Student: The target is a DNA-binding transcriptional regulator of the LysR family, and the binder is a 78-residue minibinder.

Target sequence: MKIDLLTLKLFIRVVDEGTISRAAELENIAAAAVSRRLSELEDKLGLVLLNRTNRGVTPTPAGLELLYRGRAILNSVQAVEHQLGDFGKGQRGSVTLAANPTAITQFLAPLLADFSGKYPNIQLHLEEKNSLSITRELAAGKLDIGIFTQIPYQDDIEVAHFRTDTLIVLVPAGHPLAKRDKVSFRETLSYSHITLTAGTQLNYQLINAARAESANVRIDIETSGYDAMCVLINANMGIGILPEGCVDLYRVPDTARVKLDEEWAERKILIGARRIRDLSASARQVFDFLSENNDSIL

Starting binder sequence: SEAIEELIEELEEALDEEKIDKEEFKRRAQNAKTEEEEYVYSVLYEAYDKAAKRGYSEEEIKRTVKSEMLQAIMGLND

A model of the two together, with the target as the first chain:
């Protein structure tokens, strides 16, 4: 066997950090020893894997292949160690989970509270991240489970449907649109909108939707959160488009919800893992719990 | 963020060109300074290449590529 796991780990670290010195520091191994192991690996394979320059280290085409394949191998070793850890440590599992803000706010928090009550010996570590970062970290083996919005050409991971995120139009109770069962986006353009600040997904969606209608949307108020949006709409300061599940969280008795009749109003939220079969016993319990609950009493 | 707003402006300018050069998308992905920039340009390249292989007209290709771009951008700030 020409490749050992320590040398493979060091190779990946060197490519990730860009220098042997930084990789050696992070792995607590002398830089000369790291360099020697990498040279011996290249000799055993008969391939040059790294370009070494004054400015650091970059992979060759063969090095890129080893990087991709090597990460998969180390992820499989980690999966074995996680499974065996359940035997050795008695019952306490540790599970890493990442989710985007929309999924946490609308769906995930009550489910995780329920899970923790039912499985108190499993320690959950939740991080909030955007959907691109979640899919990339799942593929890299940095996360056990991710909950994220479907994106195109996502990395090679396994996914299932989790929830549907539905945008609605929230209006003051006496507003002309309040009488409607549903409206198009164009029909909202006669009115002042309240939305989130520039740079958010919602703000960009509104600007783009108006542009597609060859129109402008009037945004008189921008807020940092849905709570302020809802309160201002309840005070008759304008209308807004936002996720229906977020409206459920706030007491806004002087509003009405109107269905938004646009294809872009519905977004798929997915649950994913790099490979479901490689999840630890504890991680699989979390995955199965979240996958089996669709819209229960949350 | 301001970085994502600048990226969106660059992408819209690229899609307004009469002759879309899909290989420019690939070059920009390879030379990207951020993960977000790399991802979006990679999406544009893949969407263009797939639609062209299906025999879509240039107008159909541009619509497809813009649709995929919008979906990709949604994953950056959600």
């Amino acid at each position: 066997m020409k490749i050992d796991l320590l040398t493979l780990k060091l190779f990946i670290r060197v490519v990730d950090e860009g220098t042997i010195s930084r990789a050696a520091e992070l792995e607590n191994i002398a830089a000369a020893a790291v360099s020697r192991r990498l040279s011996e690996l290249e000799d055993k394979l008969g391939l040059v894997l790294l370009n070494r320059t004054n400015r650091g280290v970059t992979p060759t085409p063969a090095g890129l292949e080893l990087l991709y394949r090597g990460r998969a191998i180390l992820n499989s070793v980690q999966a074995v160690e996680h499974q065996l850890g359940d035997f050795g440590k008695g019952q306490r599992g540790s599970v890493t989970l990442a989710a985007n803000p929309t999924a946490i706010t609308q769906f995930l928090a009550p489910l995780l509270a329920d899970f923790s009550g039912k499985y108190p010996n499993i320690q959950l570590h939740l991080e909030e991240k955007n959907s691109l970062s979640i899919t990339r970290e799942l593929a890299a083996g940095k996360l056990d489970i991710g909950i994220f919005t479907q994106i195109p050409y996502q990395d090679d991971i396994e996914v299932a449907h989790f929830r549907t995120d539905t945008l609605i139009v929230l209006v003051p109770a006496g507003h002309p649109l309040a009488k409607r069962d549903k409206v198009s986006f164009r029909e909202t353009l006669s009115y002042s909108h309240i939305t989130l600040t520039a740079g958010t997904q919602l703000n960009y969606q509104l600007i783009n939707a108006a542009r597609a209608e060859s129109a402008n949307v009037r945004i008189d108020i921008e807020t940092s959160g849905y709570d302020a949006m809802c309160v201002l709409i309840n005070a008759n300061m304008g209308i807004g488009i936002l996720p229906e599940g977020c409206v459920d969280l706030y007491r806004v008795p002087d509003t009405a919800r109107v269905k938004l009749d646009e294809e872009w109003a519905e977004r798929k939220i997915l649950i994913g893992a790099r490979r479901i079969r490689d999840l630890s016993a504890s991680a699989r319990q979390v995955f199965d719990f979240l996958s089996e609950n669709n819209d229960s009493i949350l | 963020s301001e970085a994502i707003e600048e990226l969106i402006e660059e992408l819209e300018e690229a899609l307004d060109e009469e002759k879309i050069d899909k290989e420019e998308f690939k070059r920009r992905a390879q030379n990207a300074k951020t993960e977000e920039e790399e991802y979006v340009y990679s999406v544009l390249y893949e969407a263009y290449d797939k639609a062209a292989k299906r025999g879509y007209s240039e107008e159909e290709i541009k619509r497809t590529v813009k649709s995929e771009m919008l979906q990709a951008i949604m994953g950056l700030n959600d």

How does the starting design sit?

Tutor: All structures and binding effects here come from computation rather than measurement. In binder helix 1, E5 hydrogen-bonds to the backbone of target G199, I8 rests on target Y204, and E12 forms a salt bridge with target R211. In helix 3, E38 pairs with target R136, while Y39, V43 and E46 cover the target's L132, I151, P152 and Y153. Helix 4 runs past target Y204 and Q201 to the backbone around S131, and the binder's terminal D78 hydrogen-bonds to target N100, S131 and T149.

Student: Would the binder's M74Y variant be preferred over the starting design for engaging the target?

Tutor: No, the starting design is predicted to bind better and stays. M74, in helix 4, lies against target Q201. Tyrosine also reaches target Y204 and Q205, but binder L70 loses its contact with Y204. The bulky ring may gain its contacts at a neighbour's expense.

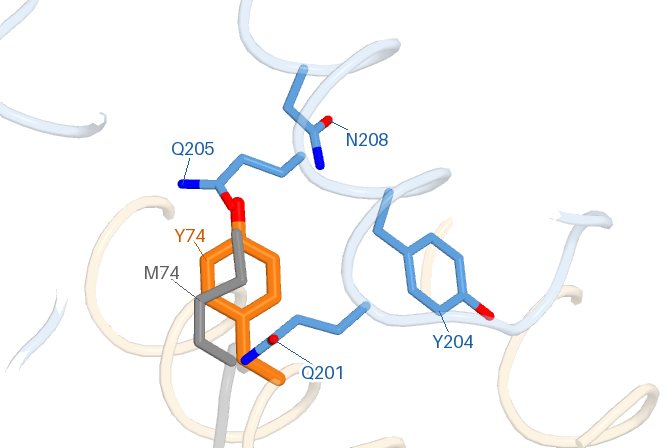
M74Y near target Q201, Y204, Q205 and N208, with the old side chain gray, the new one orange and target residues blue. These views use one predicted model apiece and draw its polar contacts as dashes; the text goes by what most predictions agree on, which may be fewer bonds.

Student: Would the binder bind better or worse after E46N?

Tutor: Neither, it is expected to be similar, so E46 stays. Both side chains lean on target Y153 from helix 3, which suggests that this contact needs no negative charge.

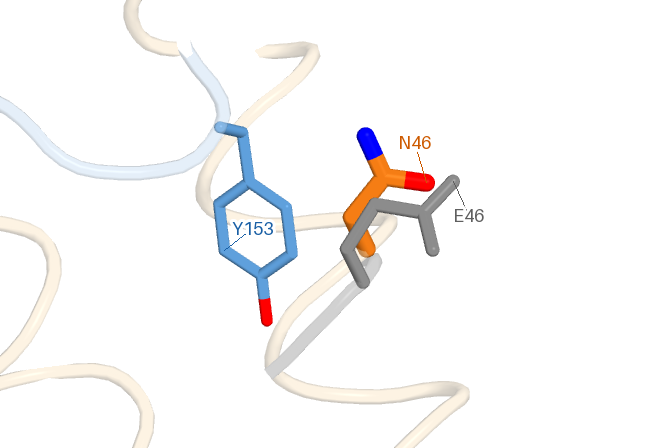
E46N beside target Y153.

Student: Are E68A and L70D together bad news for binding?

Tutor: No, good news: predicted binding rises, making this the best design so far. Both sit in helix 4. L70 lies against target Y204 and N208, whereas aspartate hydrogen-bonds to both, a natural match for their hydroxyl and amide groups. E68 only grazes target P152 and Y153, and alanine grazes just P152. Binder S1 and N77 also gain contacts with target A198, G199 and Q201. The aspartate is a plausible cause, but neither substitution appears alone.

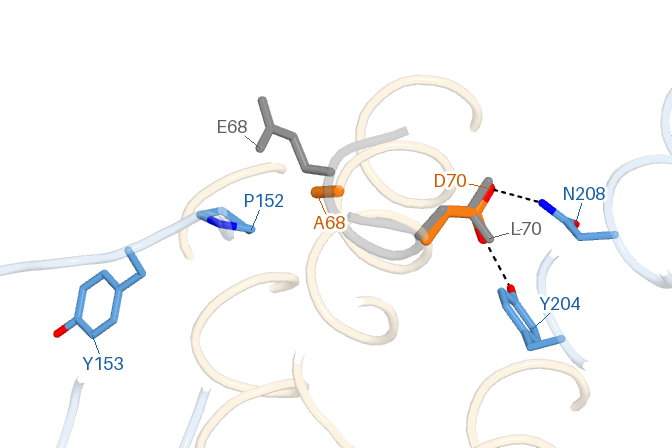
E68A and L70D with target P152, Y153, Y204 and N208.

Student: Would adding L76I be preferred over the best design so far?

Tutor: Yes, it is predicted to bind better and is carried forward. Near the end of helix 4, either residue touches target L132 and hydrogen-bonds through its backbone to target N130. Elsewhere, hydrogen bonds to the target's A198 to Q201 stretch shift: binder E5 and M74 gain them, while S1 and N77 lose them. Isoleucine's branching may seat the helix differently, though its own contacts don't explain the gain.

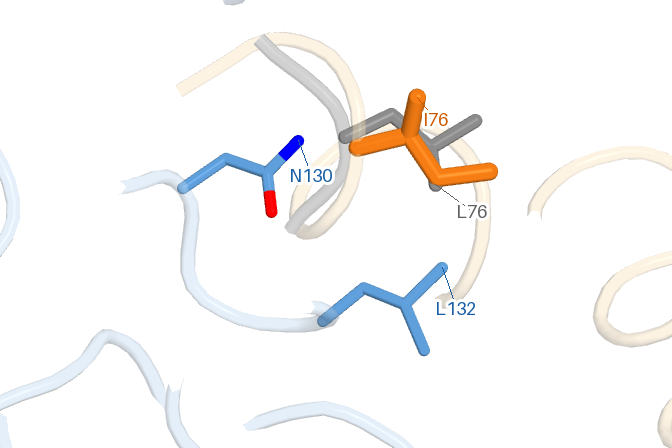
L76I beside target N130 and L132.

Student: Is binding better or worse after T34S?

Tutor: Neither, the prediction is about the same, and T34 stays. This binder loop position has no lasting contact with the target as threonine or serine, so the lost methyl group probably matters little.

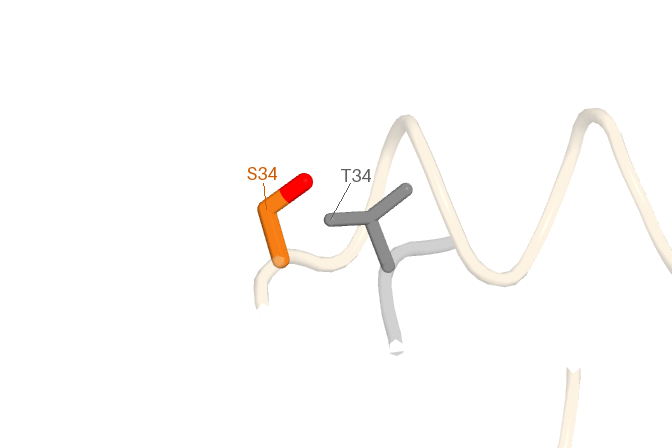
T34S, with no target residue near enough to be drawn.

Student: Is D78F bad news?

Tutor: Yes, predicted binding suffers, so D78 stays. The terminal aspartate hydrogen-bonds to target N100, S131 and T149. Phenylalanine manages only a backbone bond to N100 and lies against target G199, T200, Q201 and Y204. Binder E5, I8 and M74 lose contacts too. The added nonpolar surface apparently cannot replace the polar network.

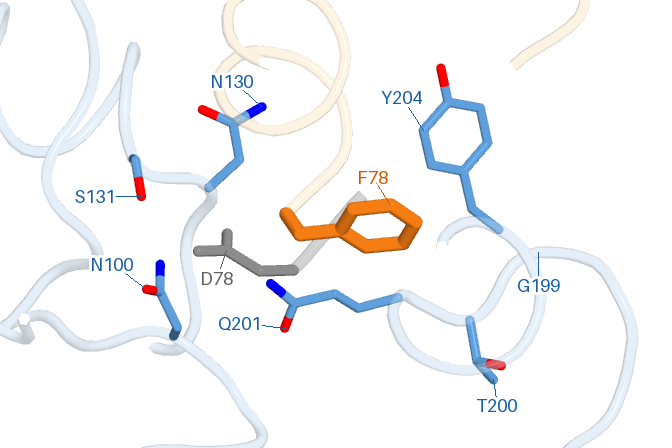
D78F among target N100, S131, G199, T200, Q201 and Y204.

Student: Would a variant with A72Y and M74S be preferred?

Tutor: No, the best design so far is predicted to bind far better and is retained. In helix 4, A72 just brushes target P152, while M74 now lies across target Q201, Y204 and Q205. The variant cannot be placed reliably, so its contacts are unknown. Crowding by tyrosine, lost packing with serine, or both could be responsible.

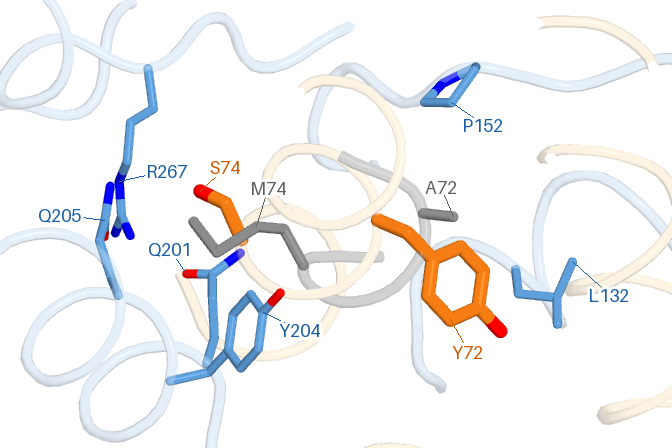
A72Y and M74S laid onto the earlier design's pose, near target L132, P152, Q201, Y204 and Q205.

Student: Would binding be better or worse after Y39L with I76E?

Tutor: Far worse, by the prediction, and neither is kept. Binder Y39, in helix 3, touches target L132 and I151 and hydrogen-bonds to the P152 backbone. Binder I76 also touches L132. No dependable arrangement emerges for the variant. Leucine lacks tyrosine's hydroxyl, and glutamate would put a charge beside a nonpolar side chain, so either could hurt.

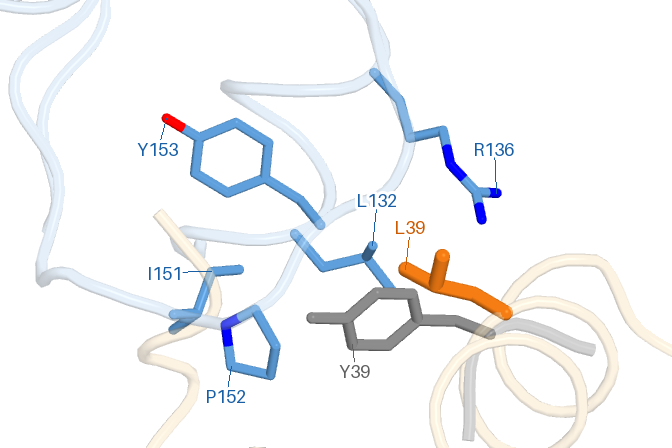
Y39L laid onto the earlier design's pose, near target L132, R136, I151, P152 and Y153.

Student: Is I76N bad news for binding?

Tutor: Yes, predicted binding suffers greatly, so I76 stays. How this variant sits is uncertain, but the loss traces to one substitution. Polar asparagine is probably a poor replacement for isoleucine against target L132.

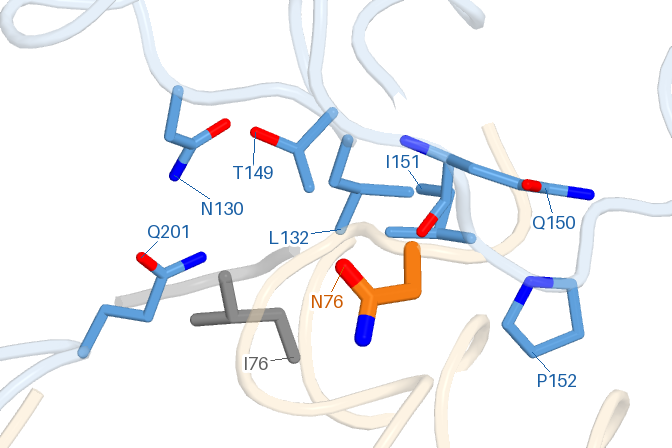
I76N laid onto the earlier design's pose, near target N130, L132, I151 and P152.

Student: Would E46R with M74L be preferred over the best design so far?

Tutor: No, neither design is predicted to bind better, so the pair is dropped. Binder E46 has no persistent contact at this stage, while arginine reaches target Y153. Leucine at 74 keeps methionine's contacts with target Q201 and Y204 but loses Q205. Both changes seem tolerated, though their effects could cancel.

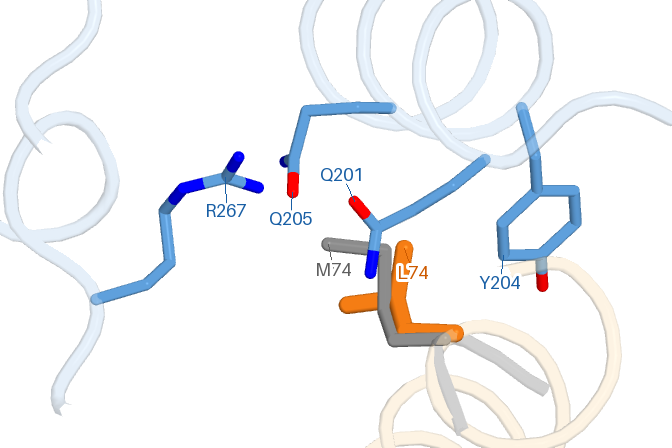
M74L near target Q201, Y204, Q205 and R267.

Student: Better or worse after I8V with E46V?

Tutor: Neither, binding is expected to be similar, and they aren't adopted. In helix 1, the smaller valine still reaches target Y204, and valine at 46 adds contact with target Y153. Touching Y153 from there again brings no evident benefit.

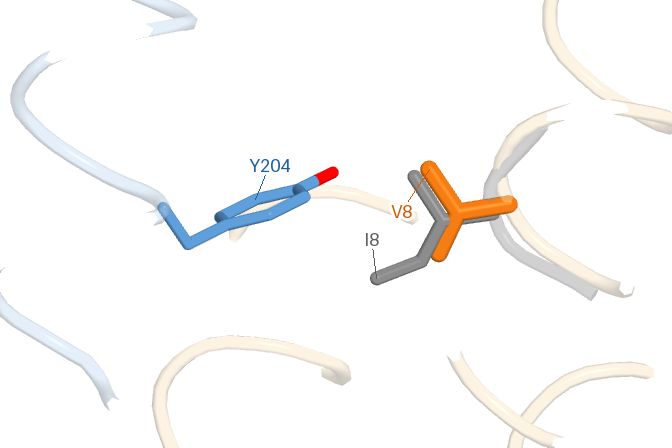
I8V beside target Y204.

Student: Is E5Q bad news?

Tutor: No, the predicted effect is neutral, and E5 stays. This helix 1 glutamate hydrogen-bonds to the backbone of target G199, which glutamine merely skims. That bond appears dispensable.

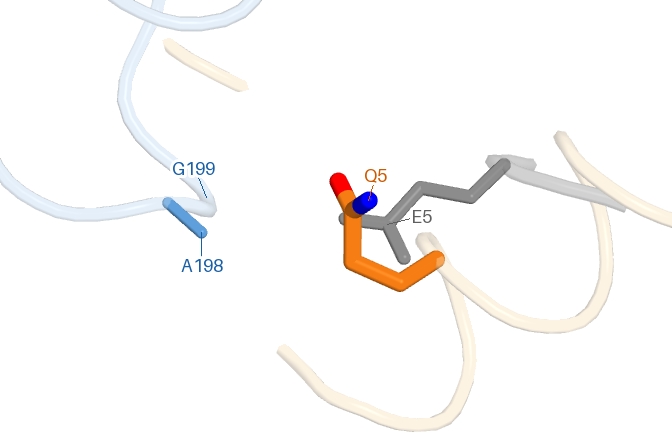
E5Q near target A198 and G199.

Student: Would the N77L variant be preferred for engaging the target?

Tutor: Yes, it is predicted to bind better and becomes the best design so far. At the end of helix 4, N77 lies against target G199, T200 and Q201. Leucine keeps those neighbours and reaches target Y204, although the backbone hydrogen bond with Q201 goes and binder D78 sits less snugly against target S131. Nonpolar contact with the tyrosine ring plausibly outweighs those losses.

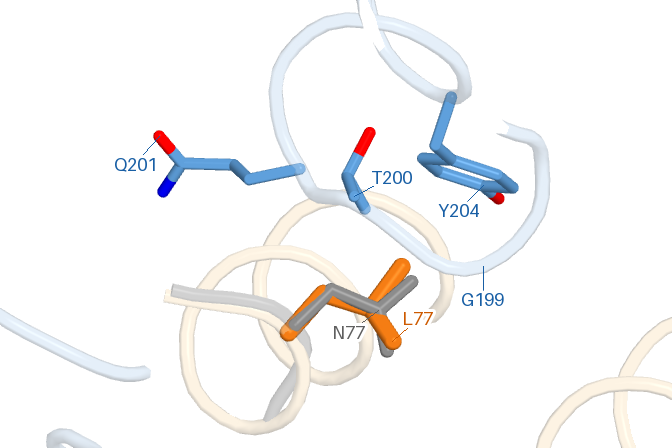
N77L with target G199, T200, Q201 and Y204.

Student: Would the binder bind better or worse after M74T with I76Q?

Tutor: Far worse, according to the prediction, so both are discarded. Threonine at 74 still touches target Q201 and Y204 but loses Q205 and the backbone bond to Q201. Glutamine at 76 keeps the contacts with target N130 and L132. Among other shifts, binder Y39 loses target I151, while binder K66 gains a hydrogen bond to target N208. A penalty for polarity beside L132 would fit I76N, but threonine may contribute too.

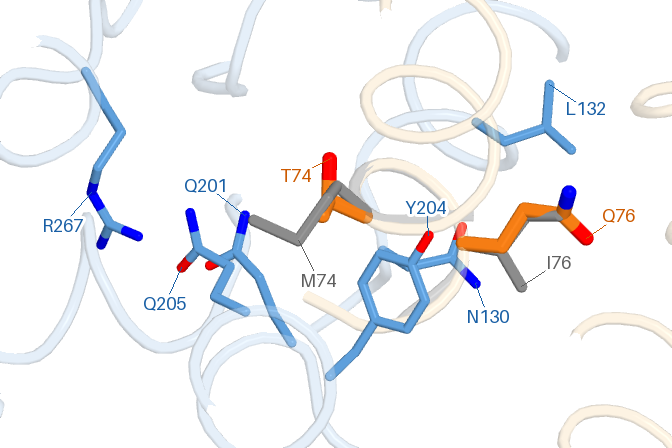
M74T and I76Q with target N130, L132, Q201, Y204 and Q205.

Student: Which design is best overall?

Tutor: The one carrying E68A, L70D, L76I and N77L. It is predicted to bind far better than the start, with a confidently modelled interface.

Its sequence is: SEAIEELIEELEEALDEEKIDKEEFKRRAQNAKTEEEEYVYSVLYEAYDKAAKRGYSEEEIKRTVKSAMDQAIMGILD

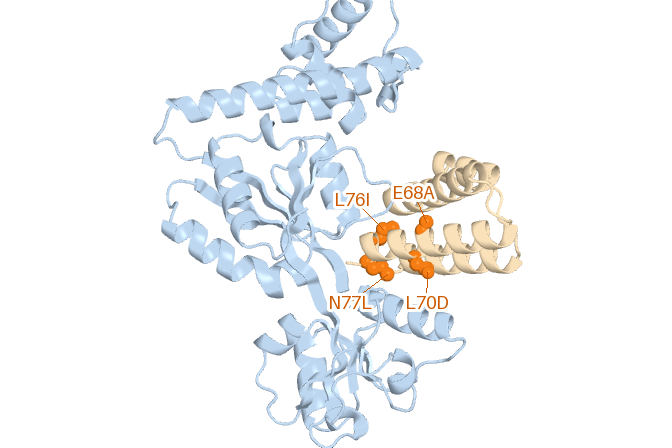
The whole final complex, with the target pale blue, the binder pale orange and side chains that differ from the start as orange spheres.

Student: What does this target want from a binder?

Tutor: The predictions favor a helix 4 that matches nonpolar and polar patches closely. At binder position 76 they favor isoleucine against target L132, and at 77 leucine reaching target Y204. Position 74 suits methionine, or probably leucine. Aspartate is favored at 78, facing target N100 and S131, and at 70, facing target Y204 and N208, though that gain comes paired with E68A. Binder Y39 covers target L132 and I151 and seems worth keeping, although it is never changed alone. Positions 5, 8, 34 and 46 appear to tolerate the substitutions tried. The predictions argue against tyrosine at 74, phenylalanine at 78, the A72Y and M74S pair and, most consistently, polar or charged side chains at 76.